Mutating a minibinder against UspA

The target is the universal stress protein UspA from Burkholderiales.

Target sequence: MYEKILVPFDGSPTSEQALKEAAGLALKLGAQVRLLHIIDPLTHAVGFVRPEVYRSDFLPAAMKGAETMLRTACDQLTAQGIQAEIRLLENMDAQVATLVIDEARQWGARLIVLGTQGRRGLARMFLGSDAEQIARTAPVPVLLVRLPADAQPAASA

Starting binder sequence: MSLYERLARDLKPVLAEAKAEYGLTDDEAAQVWRRTMRRLGWEVANAPDTPASYGRLFERLQFRAFLLAHQTVKERKARQ

Computed backbone of the complex, before any changes:
Amino acid sequence: MYEKILVPFDGSPTSEQALKEAAGLALKLGAQVRLLHIIDPLTHAVGFVRPEVYRSDFLPAAMKGAETMLRTACDQLTAQGIQAEIRLLENMDAQVATLVIDEARQWGARLIVLGTQGRRGLARMFLGSDAEQIARTAPVPVLLVRLPADAQPAASA
Amino acid sequence: MSLYERLARDLKPVLAEAKAEYGLTDDEAAQVWRRTMRRLGWEVANAPDTPASYGRLFERLQFRAFLLAHQTVKERKARQ
């Protein structure tokens, strides 16, 4: 049923929790996982930067950092026996939700597992605008994952 | 005036500056404007209406307009 799971991932605590949930599902279902990260120029530049400098200096560093982050997360999945791969996109002028949904459609994802926003000390009370848009418009089921307020790691196997 | 309306007003001269700097055609400038305004709509929907939000969004959208203008000309020249 959920043979292909798309996980938008940015290394934040909520996306790490989403990845943990997706990994658990993938193990039980024998599903593949695709980790998706979207580089937004506005996240990686502070203030105005000349386009030439952005593309020569900022973008390559951002792509290398994102690839390292994604590869590290992907390796954690493959160490558990999960078939996993990474996908890195640059966002020039689209909504994040549009890019996620287009990726899900093109890859044939059957489930999107997505972290929520809401880290103002009331983490469970706020759904981020990208997460809300994805959940409202996605053509496949969306599992929304919140960061637990007081979750404790399991002590043993 | 709303945060959207103030930013839209103040980004018009930014587009004119980007057009002049990169030598955009009228059609290219119109495309850059539409793409910039589309992003503005989404950024404003997620922002409180404060002076800090205005300043942050103005700088981000100014950068985006220039980035789109530069990319548009680079792609045109690659086709020549």

All structures and outcomes here come from computed predictions, not from measurement.

Mutant 1. Per the predictions, H70Y appears to be neutral. The binder's His70 lies against target Pro51 and Glu52, and the larger tyrosine keeps both and also reaches Arg55. The extra reach brings no clear benefit, so the starting sequence remains the working design.

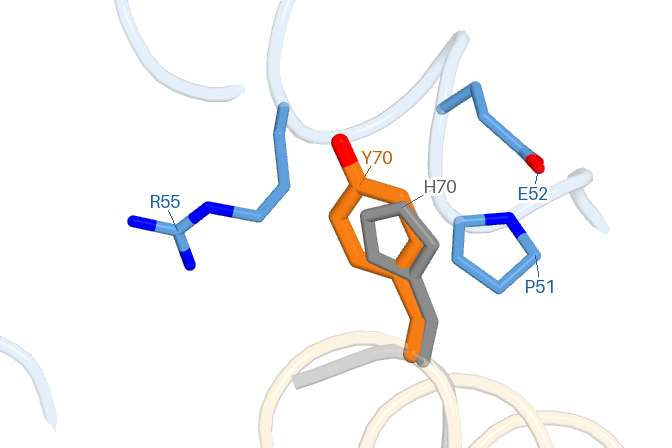
H70Y beside target Pro51, Glu52 and Arg55, with the old side chain gray, the new one orange and the target's residues blue. Dashes in these pictures mark polar contacts in a single prediction; the description keeps to bonds found in a majority of the models.

Mutant 2. Modeling suggests that, with R38N+R60Y, the binder retains its affinity. Asn38 gives up a salt bridge to target Asp93, while Tyr60 still touches target Leu42 but loses the hydrogen bond to its backbone. Either these bonds matter little or new packing elsewhere offsets them. Neither mutation is kept.

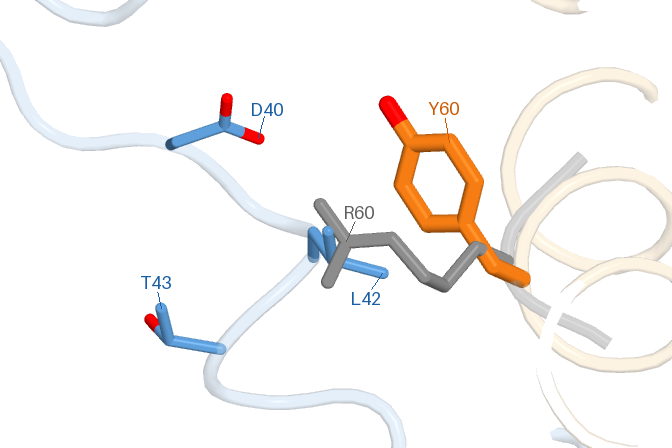
R60Y near target Asp40, Leu42 and Thr43.

Mutant 3. With F63Y, affinity for the target is expected to decrease. The binder's Phe63 nestles among target Pro41, Leu42, Ala45, Phe48, Val49 and Tyr54. This largely nonpolar pocket may not accommodate a hydroxyl, but the mutant cannot be placed reliably on the target, so the cause is uncertain. Phe63 stays.

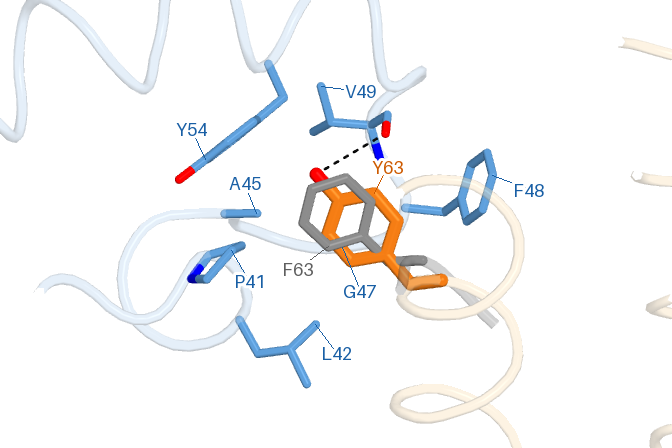
F63Y among target Pro41, Leu42, Ala45, Phe48, Val49 and Tyr54.

Mutant 4. In the computed complex, R39S+Q71D appears to boost binding. Asp71 turns a hydrogen bond with target Arg55 into a salt bridge. Ser39 loses the bridge to target Asp40, which the binder's Arg60 takes over. The new charge pair at Arg55 plausibly helps, though this mutant cannot separate the two changes. Both enter the working design.

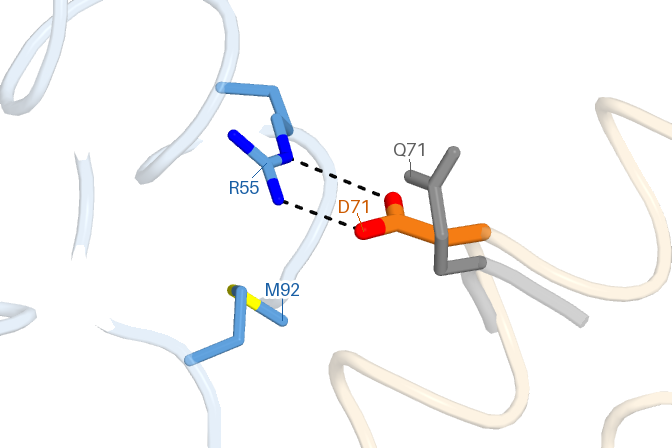
Q71D beside target Arg55 and Met92.

Mutant 5. Modeling suggests that, with L61F+R64Y+H70Y, the binder gains affinity. Phe61 reaches target Leu42, where the old leucine had no lasting contact. Tyr64 keeps the hydrogen bond to the backbone of target Met92 and trades packing against Asp93 for Leu42 and Met92, while Tyr70 adds target Arg55. These rings on helix 3 may cover nonpolar surface better, but none can be credited alone. All three are carried forward.

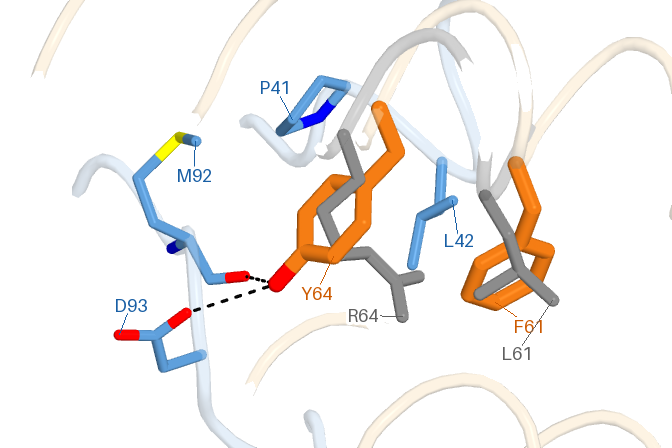
R64Y and L61F with target Pro41, Leu42, Met92 and Asp93.

Mutant 6. With F61P, predicted affinity falls sharply. Position 61 loses touch with target Leu42, and the binder's Arg60 loses its hydrogen bond to that residue's backbone. Proline lacks the amide hydrogen that a helix needs, so it probably distorts helix 3. The working design keeps Phe61.

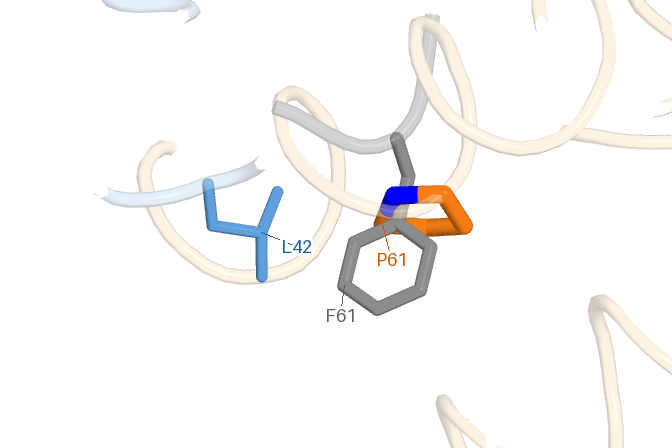
F61P beside target Leu42.

Mutant 7. Per the predictions, S39R appears to strengthen binding. Ser39 only grazes the target, whereas the restored arginine stretches from helix 2 to pair with target Asp40 and lie against Leu42. This mutant becomes the working design, and it suggests that mutant 4 owes its gain to Asp71.

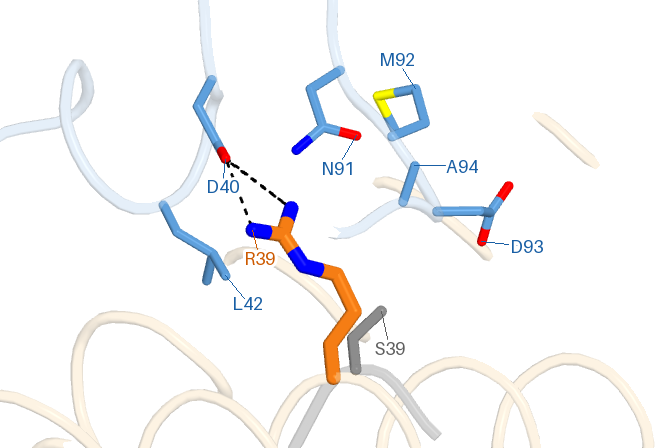
S39R near target Asp40, Leu42, Met92 and Asp93.

Mutant 8. Modeling suggests that, with R39K+F61M+D71R, the binder loses affinity. Lys39 preserves the bridge to target Asp40, but Met61 lets go of target Leu42. Arg71 finds target Glu90, yet puts a positive charge next to Arg55, the aspartate's former partner. Repulsion is a plausible cause, though it is not isolated here. All three mutations are dropped.

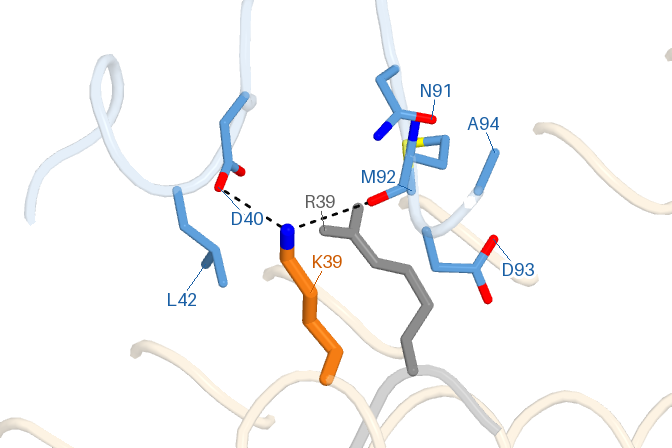
R39K near target Asp40, Leu42, Met92 and Asp93.

Mutant 9. With R35L+E59W+L67N, affinity is expected to decrease greatly. Leu35 forfeits a salt bridge to target Asp93, and Trp59 exchanges contact with target Gly47 for a faint touch on Phe48. The binder's Leu67 sits among target Pro41, Pro51, Tyr54, Arg55 and Met92, a pocket that polar Asn67 scarcely engages. Lost hydrophobic packing may explain much of the drop. The set is discarded.

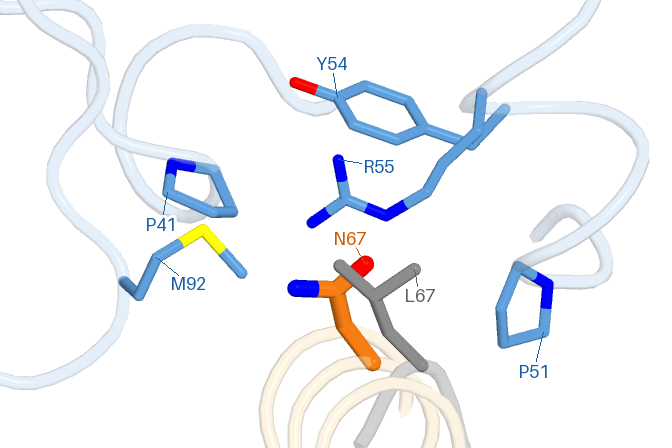
L67N among target Pro41, Pro51, Tyr54, Arg55 and Met92.

Mutant 10. In the model, N46Q appears to leave binding about the same. The binder's Asn46 hydrogen-bonds to target Ser129, while the longer glutamine simply rests against it. That bond seems to contribute little, and Asn46 stays.

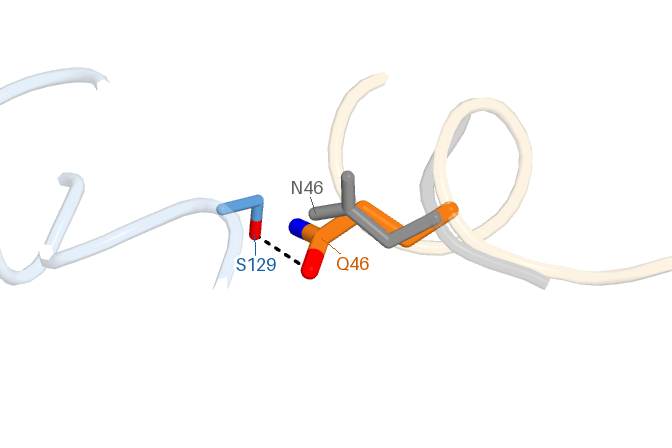
N46Q beside target Ser129.

Mutant 11. Modeling suggests that, with E43N+Y64D, the binder loses much of its affinity. Asn43 gives up a salt bridge to target Arg120 and most of its contact with Leu42. Asp64 still meets target Leu42 but loses the tyrosine's packing on Met92 and its hydrogen bonds to Met92 and Asp93. A carboxylate near Asp93 may also be repelled. Either mutation could be responsible, and neither is kept.

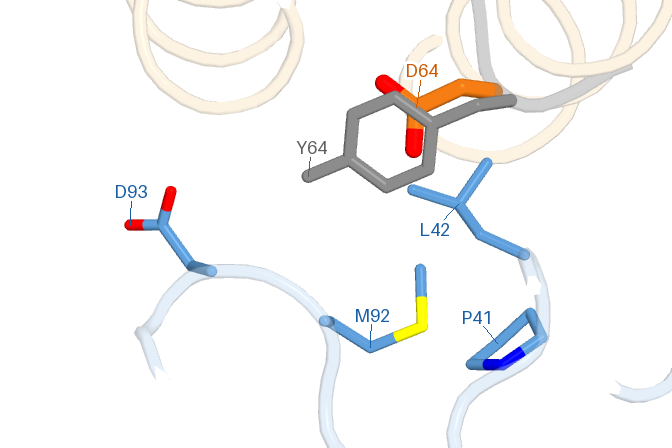
Y64D with target Pro41, Leu42, Met92 and Asp93.

Mutant 12. With L67F, predicted affinity drops steeply. Phenylalanine keeps most of the leucine's neighbors but loses target Pro51, and the binder's Tyr64 no longer packs against target Met92 or bonds to Asp93. The ring is probably too bulky for this pocket, so being hydrophobic is not enough. Leu67 stays.

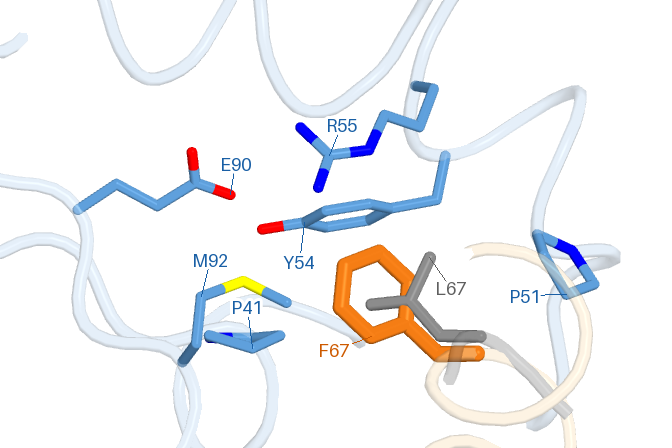
L67F among target Pro41, Pro51, Tyr54, Arg55 and Met92.

Mutant 13. Per the predictions, W42R+D71R appears to compromise binding. The binder's Trp42 covers target Asp93, Ala94 and Gln95, a loop that arginine only brushes. Arg71 again swaps the bridge with target Arg55 for one with Glu90. Both mutants carrying D71R fare worse, which casts suspicion on it without clearing W42R. The working design is unchanged.

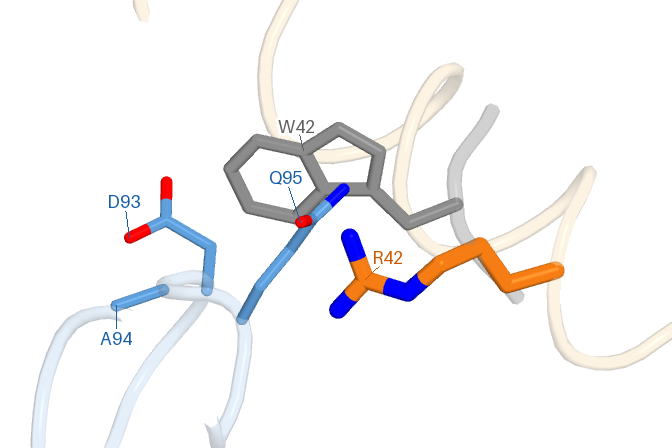
W42R beside target Asp93, Ala94 and Gln95.

Mutant 14. Modeling suggests that, with F61M alone, the binder keeps its affinity. Methionine hardly reaches target Leu42, so the phenylalanine's packing there seems dispensable. This supports helix distortion as the trouble with proline, and points to the other two mutations in mutant 8. Phe61 is retained.

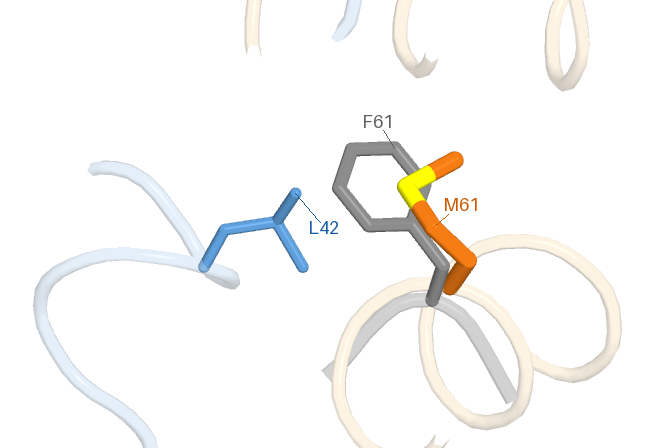
F61M beside target Leu42.

Mutant 15. With E21Y+D71Y, affinity is expected to fall a long way. The binder's Glu21 and Asp71 form salt bridges with target Arg50 and Arg55, respectively. Tyr21 merely skims Arg50, and Tyr71 leans on Arg55 and Met92. Neutral rings apparently cannot replace both charge pairs, though each one's share is unknown. Both acids stay.

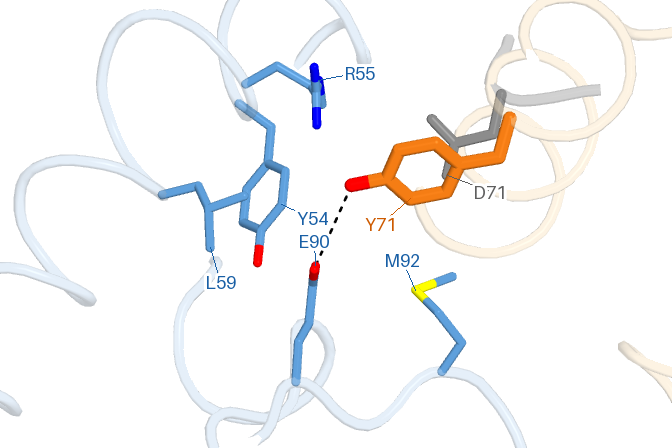
D71Y near target Tyr54, Arg55, Glu90 and Met92.

Mutant 16. In the computed complex, R39Y appears to weaken binding. Tyrosine touches target Leu42, Met92 and Asp93, but offers Asp40 only a hydrogen bond in place of a salt bridge. Since serine also trails arginine, positive charge seems to count for more here than added packing. Arg39 stays.

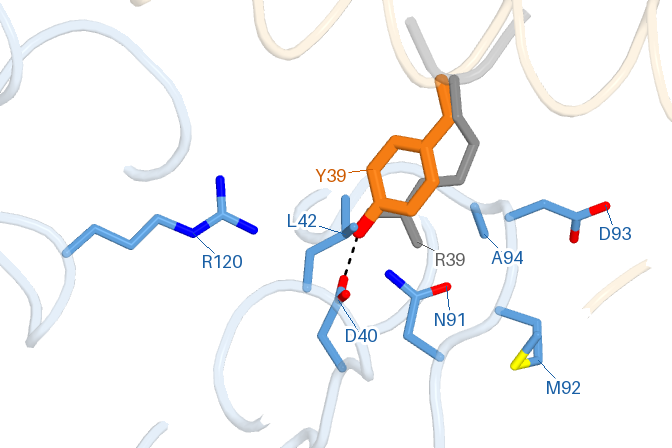
R39Y near target Asp40, Leu42, Met92 and Asp93.

Mutant 17. Modeling suggests that, with L67E, the binder suffers a large loss of affinity. Glutamate gains a salt bridge to target Arg55 but loses Pro41 and Pro51, and the binder's Lys74 now sits close to the like charge of Arg55. The bridge probably cannot repay the cost of putting a charge in a mostly nonpolar pocket. The mutation is dropped.

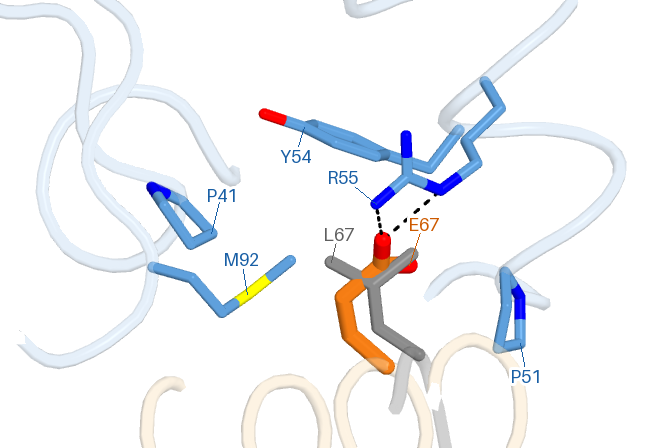
L67E among target Pro41, Pro51, Tyr54, Arg55 and Met92.

The best design overall is mutant 7, which differs from the start by L61F+R64Y+H70Y+Q71D. It is predicted to bind far better than the starting binder, and its interface is modeled with confidence.

Final binder sequence: MSLYERLARDLKPVLAEAKAEYGLTDDEAAQVWRRTMRRLGWEVANAPDTPASYGRLFERFQFYAFLLAYDTVKERKARQ

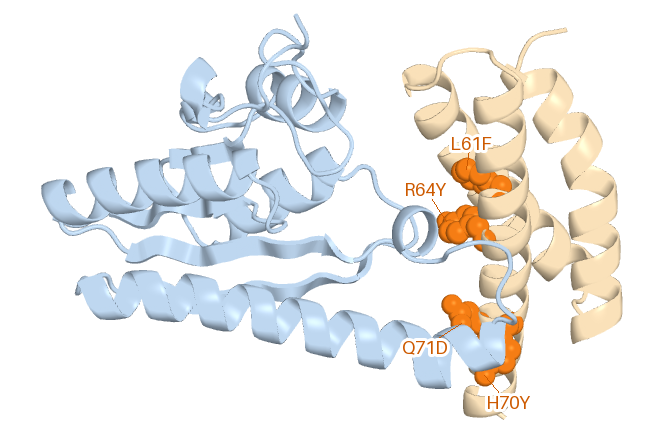
The final complex, with the target pale blue, the binder pale orange and the side chains that differ from the start as orange spheres.

Against this target, the predictions favor a closely fitted nonpolar core on the binder's helix 3. Phe63 and Leu67 occupy the surface around target Pro41 and Tyr54. Tyr64 covers target Leu42 and Met92 while also making hydrogen bonds, although its support comes only from combined mutations.

Around that core they favor complementary charges, most clearly Arg39 facing target Asp40. Combined mutations also argue for Asp71 facing target Arg55 and, more tentatively, for keeping Glu21, Arg35 and Glu43 opposite target Arg50, Asp93 and Arg120, along with the broad ring of Trp42. Binder positions 46, 61 and 70 are more forgiving, accepting glutamine, methionine and tyrosine, respectively, with little predicted change.

The predictions disfavor a hydroxyl on the binder's Phe63, an aromatic or acidic residue at 67, proline at 61, and serine or tyrosine at 39. Replacing the acid at 71 with arginine or tyrosine is probably best avoided too.